# Minibinder substitutions against a Mucilaginibacter DUF4369 protein

A tyrosine, with two lysines close by and a stretch of nonpolar side chains alongside, marked this mostly helical site on a DUF4369 domain-containing protein from Mucilaginibacter. A 74-residue minibinder faced it with a loop and its second and third helices.

Target sequence: MENQTLAGTLVLVKPDLEIGPDAKRGQIGVLTYARSETENYVKFPEGGEAYYPAEQVLMLKDKQEIFNDLTSNGSSMPLNDFKGMYKIMLLQDRGTSQALYAALAIANDHPGLQEKVLDSISPAQKQELAKTYSR

Starting binder sequence: NSPPMNLKELRRLKRKIRRLIKKILAEFKRRGGRTGISVSVIYNMLEFLDAIPDDDQEDFEMIFEFVEKVYRSM

Here is the predicted structure of the unmutated complex.
Amino acid sequence: MENQTLAGTLVLVKPDLEIGPDAKRGQIGVLTYARSETENYVKFPEGGEAYYPAEQVLMLKDKQEIFNDLTSNGSSMPLNDFKGMYKIMLLQDRGTSQALYAALAIANDHPGLQEKVLDSISPAQKQELAKTYSR
Amino acid sequence: NSPPMNLKELRRLKRKIRRLIKKILAEFKRRGGRTGISVSVIYNMLEFLDAIPDDDQEDFEMIFEFVEKVYRSM
Repeated sequence: MENQTLAGTLVLVKPDLEIGPDAKRGQIGVLTYARSETENYVKFPEGGEAYYPAEQVLMLKDKQEIFNDLTSNGSSMPLNDFKGMYKIMLLQDRGTSQALYAALAIANDHPGLQEKVLDSISPAQKQELAKTYSR
Repeated sequence: NSPPMNLKELRRLKRKIRRLIKKILAEFKRRGGRTGISVSVIYNMLEFLDAIPDDDQEDFEMIFEFVEKVYRSM
């Protein structure tokens, strides 16, 4: 994700969460601060914050990457997943917080899509987020 | 969002989308498959279009936007 800051990014707490506070599994929040590889702060719309390891916090992939995958490899997926994938991509194009929230909700409802449309926070993205917040 | 469409207008939109998907297929063939788009995905678009309930304006509008994006990417 070229030139994108992670602060303020909408994220999904992994639905099959392995480590971290269980109460927020599968919920969508805002990534506000990355303290370390094990402590990534997510603030939730209903209130509260929780810390997660980077591997337990999922972000939407770049929209061009999603588009390329869908148009090259989409024939191998169930039609409901195909529909979900292009809806996610179109919501990313809209880019509003409401649209991005809806995109993550679709990803959460379609386990077969999660690996195709979501990534965990990469080491490079964690470094960039830490710099932004410390300023 | 868009104003509501009646069934006659939605059928016209569906026909327009189908024609655009067929243009995508024709362009795919014209280029000998060198498009970055698999032919199976083009056929998936047709299958999904036919699966949309006739009164589901939102889904017709979304697939239209997607099909337009695919065509422009060629």

All structures and effects on binding described here were predicted by computer, not measured in a laboratory. Each candidate carried one substitution and was compared with the parent sequence, meaning the best design up to that point.

## Helices 2 and 3 across the site

E47D appeared to have no effect on predicted binding. Binder Glu47, in helix 2, had rested against target Leu79, which the shorter aspartate hardly reached. That contact seemed to matter little, and Glu47 stayed.

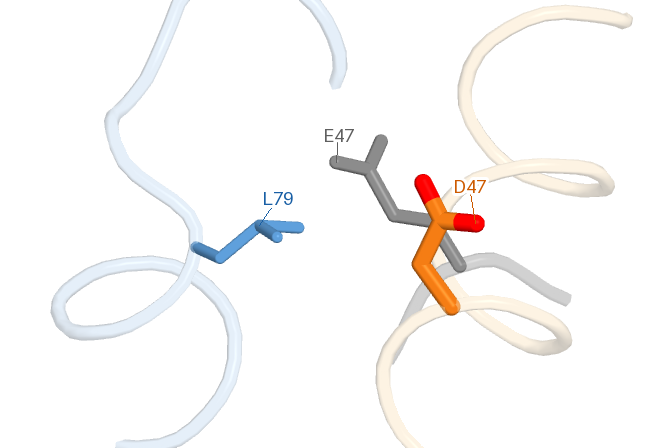
E47D beside target Leu79, with the old side chain gray, the new one orange and the target residue blue. These views use one predicted model apiece and draw its polar contacts as dashes; the description keeps to bonds found in a majority of the models.

With M62S made, binding was predicted to be far better. Binder Met62, in helix 3, had lain against target Lys87 and Leu90, whereas serine sat against Tyr86 and hydrogen-bonded to it. Contacts also shifted in the binder's loop and helix 2, so the gain may have reflected a better overall fit more than one bond. This candidate became the parent sequence.

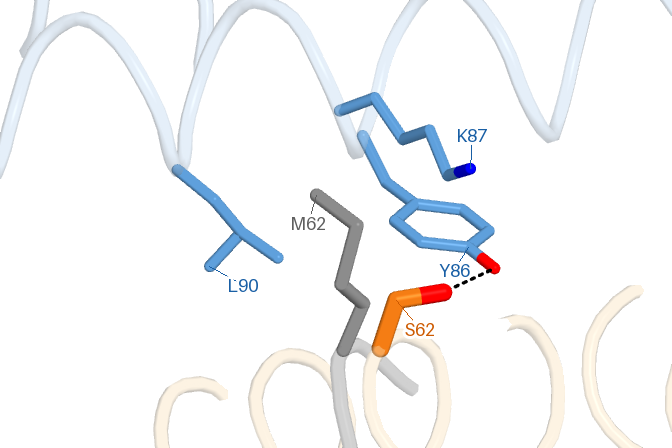
M62S with target Tyr86, Lys87 and Leu90.

Carrying K69F, the binder was modelled to bind like the parent sequence. The new ring in helix 3 touched target Phe67, Met89 and Asp93 but could not form lysine's salt bridge to Asp93. Either the bridge added little or nonpolar packing compensated. Lys69 was retained.

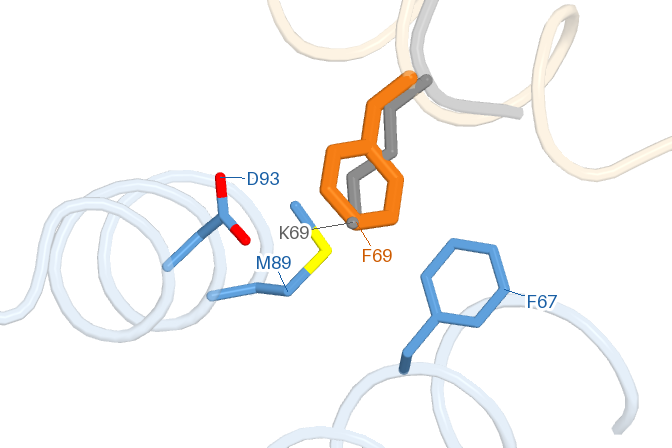
K69F with target Phe67, Met89 and Asp93.

For the F48K candidate, binding was expected to decrease. Binder Phe48, in helix 2, had covered target Leu79, Phe82, Lys83 and Tyr86, and lysine kept only the first two. Its positive charge was probably unwelcome near Lys83. Binder Glu58 also lost its salt bridge to target Lys87, and the substitution was dropped.

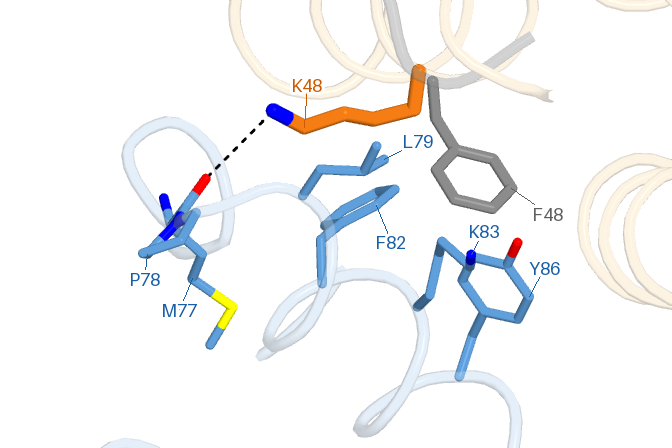
F48K with target Leu79, Phe82, Lys83 and Tyr86.

Predicted binding, given E58A, dropped sharply. Binder Glu58, in helix 3, had paired with target Lys87, which alanine could not do. Removing negative charge there may have hurt, but the candidate could not be placed reliably on the target, leaving the cause uncertain. Glu58 stayed.

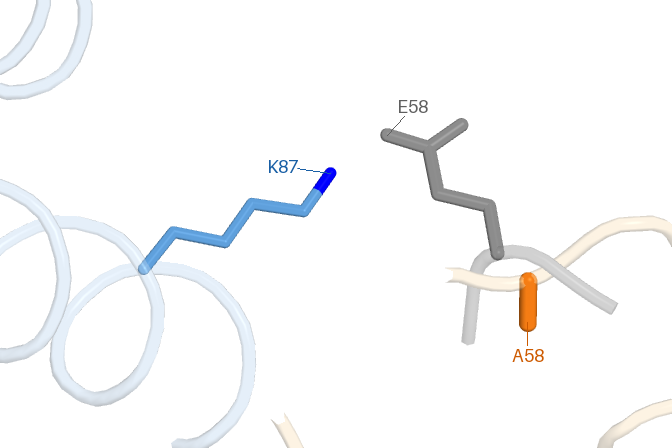
E58A with target Lys87.

N44K appeared to improve binding in the prediction. Binder Asn44, in helix 2, had touched only target Phe82. Lysine also lay along Ser75 and Leu79 and hydrogen-bonded to the backbone of Ser75 and Met77. Reaching toward Ser75 plausibly helped, and the parent sequence now carried both M62S and N44K.

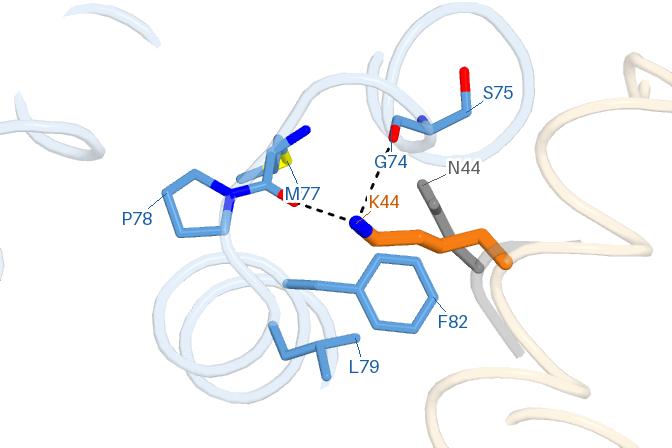
N44K with target Ser75, Met77, Leu79 and Phe82.

## The target's lysine pair and the binder's loop

If D59I was made, computed binding was far poorer. Binder Asp59, in helix 3, had formed salt bridges with target Lys83 and Lys87, while isoleucine merely leaned on Lys87. The binder shifted, and its loop lost hydrogen bonds to target Thr71 and Ser72. A nonpolar group apparently suited the lysines badly, and it was not kept.

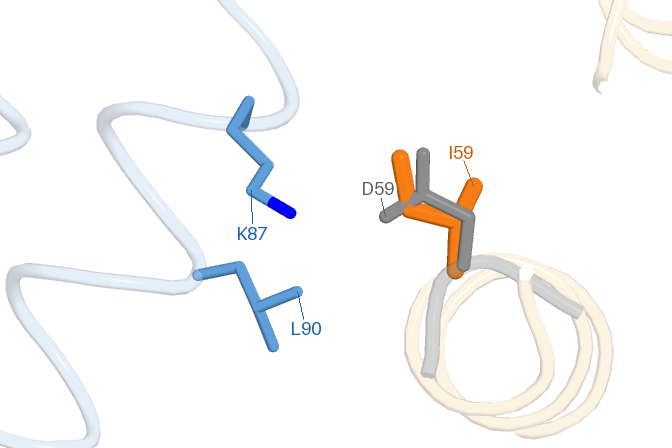
D59I with target Lys87 and Leu90, the old binder laid onto the new pose.

Carrying I37V, the binder was predicted to match the parent sequence. This loop position touched target Thr71 with either branched side chain, suggesting that isoleucine's extra carbon contributed little. Ile37 remained.

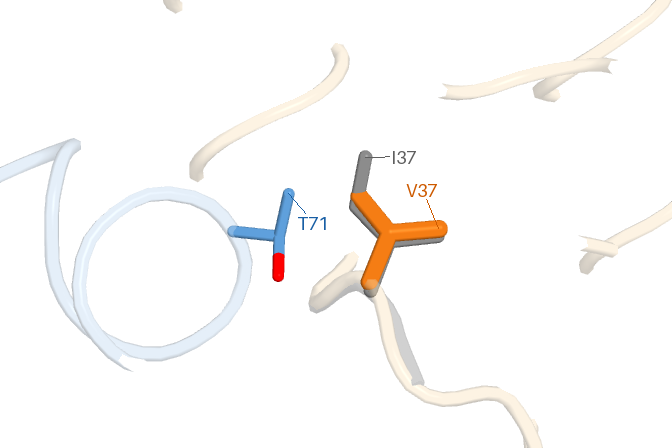
I37V with target Thr71.

Once F48E was introduced, binding was expected to stay level. Glutamate gave up target Leu79 but kept Phe82, Lys83 and Tyr86, adding a salt bridge to Lys83 and a hydrogen bond to Tyr86. These may have offset the missing ring and the bonds lost by binder Glu58 and Ser62. Phe48 stayed, but the contrast with F48K suggested that the sign of the charge mattered.

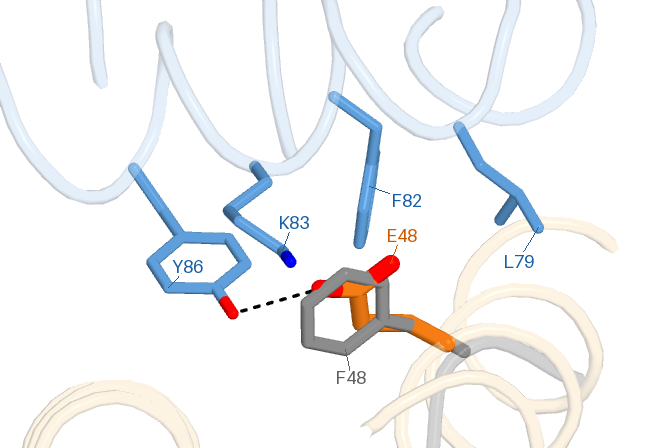
F48E with target Leu79, Phe82, Lys83 and Tyr86.

Modelled binding, given S62W, stayed level. Tryptophan traded serine's hydrogen bond to target Tyr86 for broad contact with Lys87, Leu90, Leu91 and Arg94. Neither small size nor that bond therefore seemed essential, and the contacts did not settle why methionine had fared worse. Ser62 was kept.

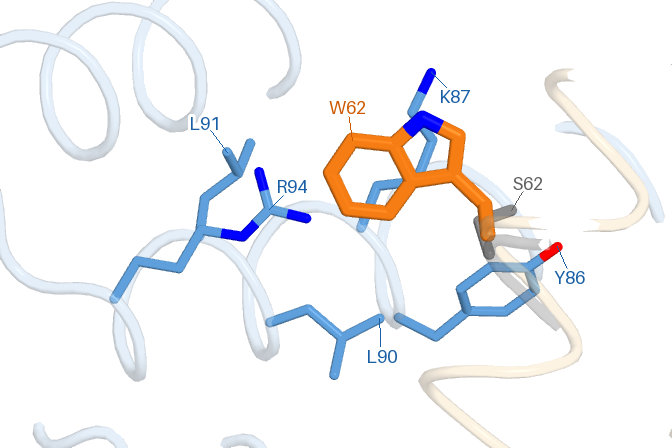
S62W with target Tyr86, Lys87, Leu90, Leu91 and Arg94.

## The nonpolar patch and its polar surroundings

F66R appeared to impair predicted binding severely. Binder Phe66, in helix 3, had nestled among target Phe67, Leu70, Tyr86 and Met89. Arginine yielded no dependable bound arrangement, probably because burying a charge among these side chains was costly. It was discarded.

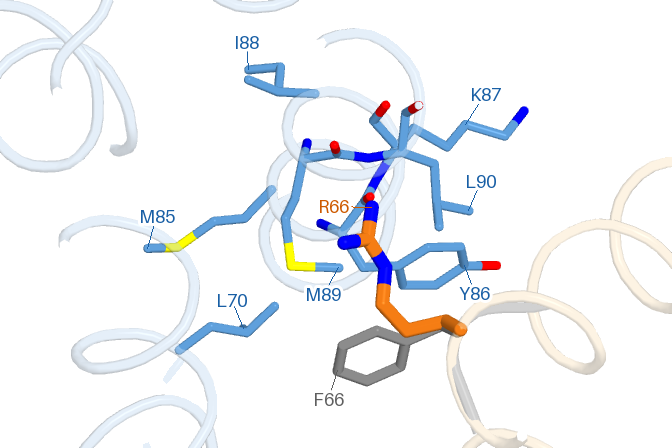
F66R laid onto the earlier design's pose, with target Leu70, Tyr86, Met89 and Leu90.

With S40P made, binding was predicted to be comparable. Binder Ser40, early in helix 2, had hydrogen-bonded to target Ser75, which proline only grazed. The bond seemed dispensable, and proline was perhaps tolerated because it lay near the start of the helix. Ser40 stayed.

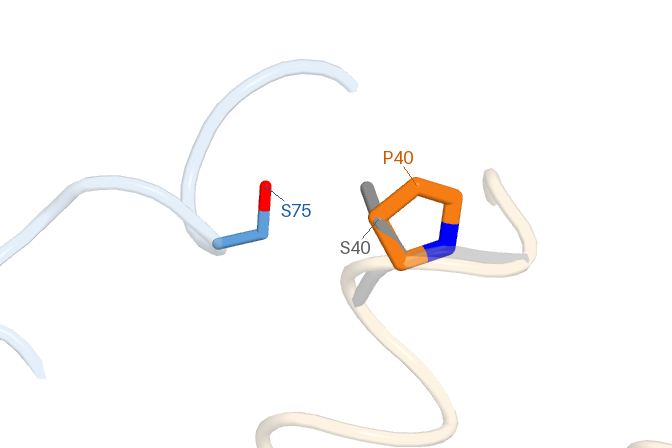
S40P with target Ser75.

Carrying K44T, the binder was computed to bind like the parent sequence. Threonine lost lysine's hydrogen bonds to the target backbone and its contact with Leu79, but still touched Ser75 and Phe82. Contact with Ser75, which asparagine had lacked, may thus have counted for more than those bonds. Lys44 remained.

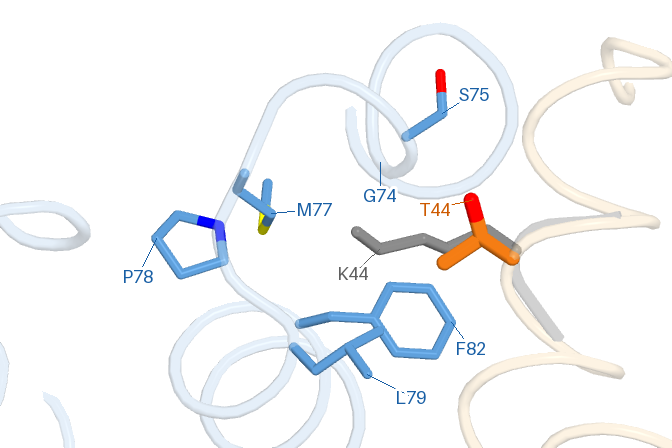
K44T with target Ser75, Met77, Leu79 and Phe82.

For the D59T candidate, binding was expected to hold steady. Threonine gave up aspartate's salt bridges but stayed against target Lys83 and hydrogen-bonded to it. Set beside D59I, this implied that a polar partner for Lys83 sufficed, even without a charge. Asp59 was retained.

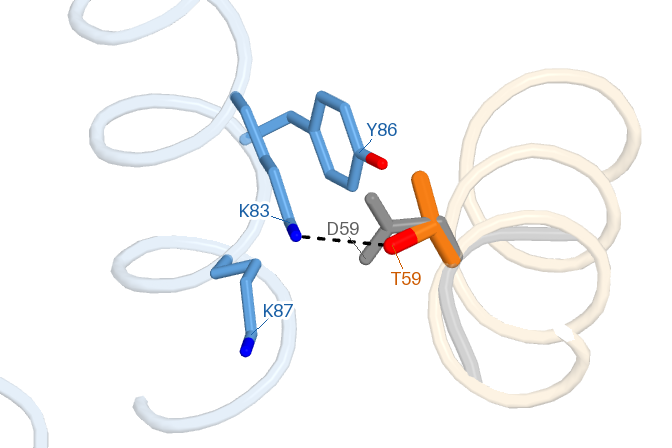
D59T with target Lys83, Tyr86 and Lys87.

## Helix 2 near target Ser75

Predicted binding, given V41F, was about the same. Binder Val41 had touched target Thr71, Gly74 and Ser75, while the larger ring met Leu70, Thr71 and Phe82. The binder's loop lost hydrogen bonds to Thr71 and Ser72, possibly cancelling any benefit from the added nonpolar contact. Val41 stayed.

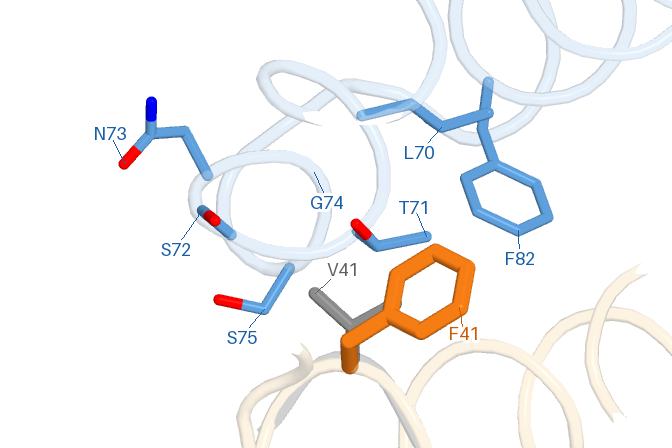
V41F with target Leu70, Thr71, Gly74, Ser75 and Phe82.

S40D appeared to leave modelled binding unchanged. Aspartate scarcely met target Ser75 and lost serine's hydrogen bond to it. The loop's bonds from binder Gly36 to target Thr71 and from binder Ser38 to target Ser72 also went, suggesting a forgiving edge of the interface. The substitution was not adopted.

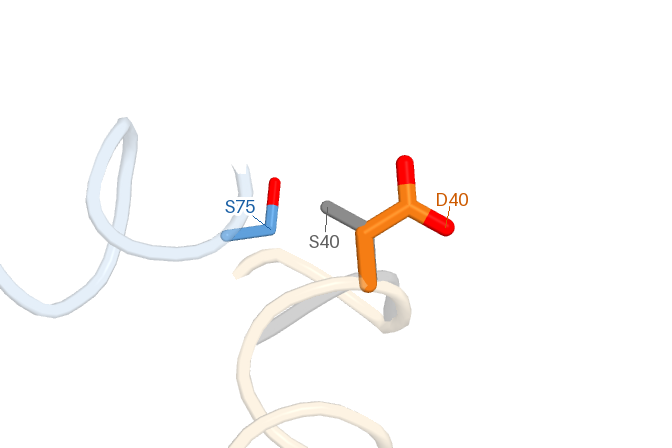
S40D with target Ser75.

If S40E was made instead, binding was again predicted to be comparable. The longer acid also just brushed target Ser75, and the same hydrogen bonds disappeared. Extra reach apparently offered nothing here, and the parent sequence stood.

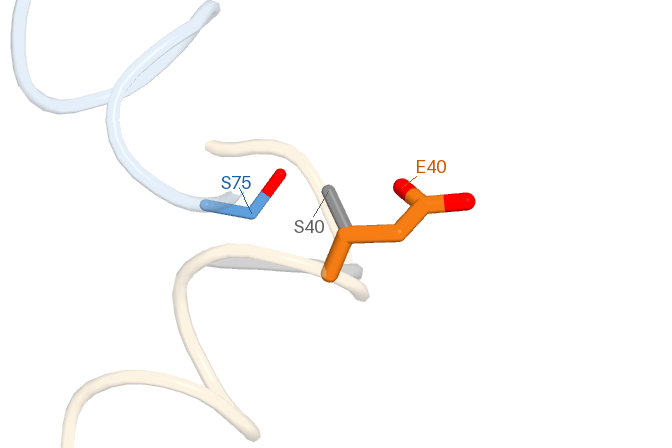
S40E with target Ser75.

## Helix 3 against the target's aromatic residues

Once F66E was introduced, binding was expected to decrease steeply. Glutamate replaced the ring that had sat among target Phe67, Leu70, Tyr86 and Met89, and no trustworthy complex emerged. With both charges faring badly, the patch seemed to need a nonpolar partner, and Phe66 stayed.

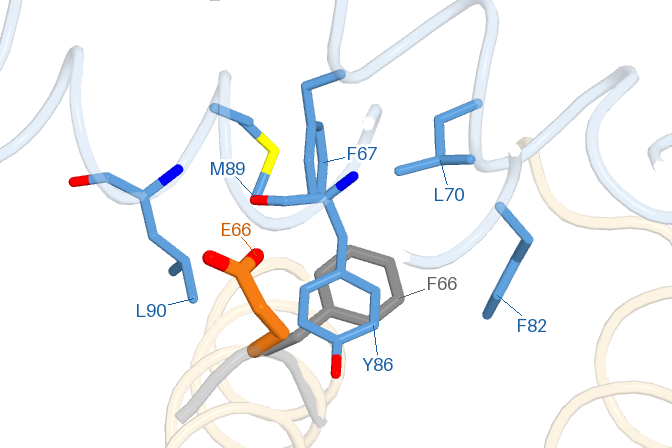
F66E laid onto the earlier design's pose, with target Phe67, Leu70, Tyr86 and Met89.

Carrying I63F, the binder was predicted to bind about as well as the parent sequence. Phenylalanine lay against target Tyr86 as isoleucine had, although a backbone hydrogen bond to that residue was lost. Nearby, binder Phe66 exchanged contact with target Phe67 for Phe82. The bulk seemed to be accommodated without benefit, and Ile63 was kept.

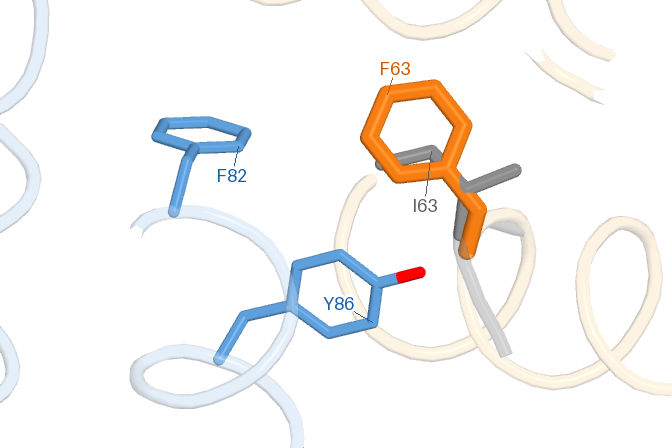
I63F with target Phe82 and Tyr86.

## The whole interface

The best design carried N44K and M62S. It was predicted to bind far better than the starting sequence, and its interface was modelled with confidence.

Final binder sequence: NSPPMNLKELRRLKRKIRRLIKKILAEFKRRGGRTGISVSVIYKMLEFLDAIPDDDQEDFESIFEFVEKVYRSM

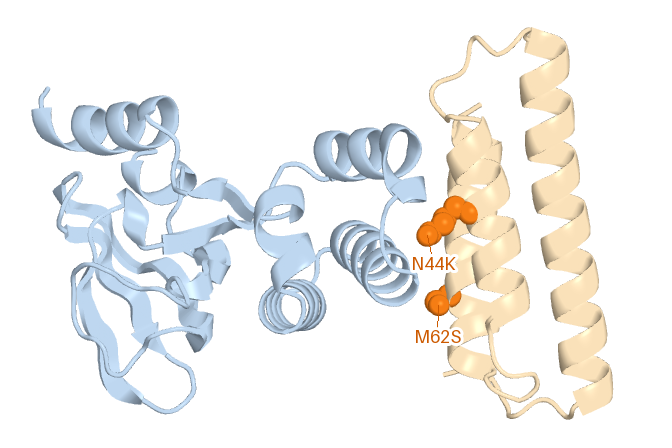
The final complex, with the target pale blue, the binder pale orange and the N44K and M62S side chains as orange spheres.

The predictions favored a binder anchored by Phe66 in the nonpolar patch formed by target Phe67, Leu70, Tyr86 and Met89. Facing target Lys83 and Lys87, they favored glutamate at binder position 58 and a hydrogen-bond acceptor, aspartate or threonine, at 59. Binder position 62 did best with serine against target Tyr86 or tryptophan spread toward Arg94. In helix 2, position 44 suited lysine or threonine reaching target Ser75, and position 48 accepted phenylalanine or glutamate.

Binder positions 37, 40, 41, 47, 63 and 69 tolerated the substitutions tried without gaining from them. The choices to avoid, according to the predictions, were either charge at 66, alanine at 58, a nonpolar side chain such as isoleucine at 59, a positive charge at 48, methionine at 62 and asparagine at 44.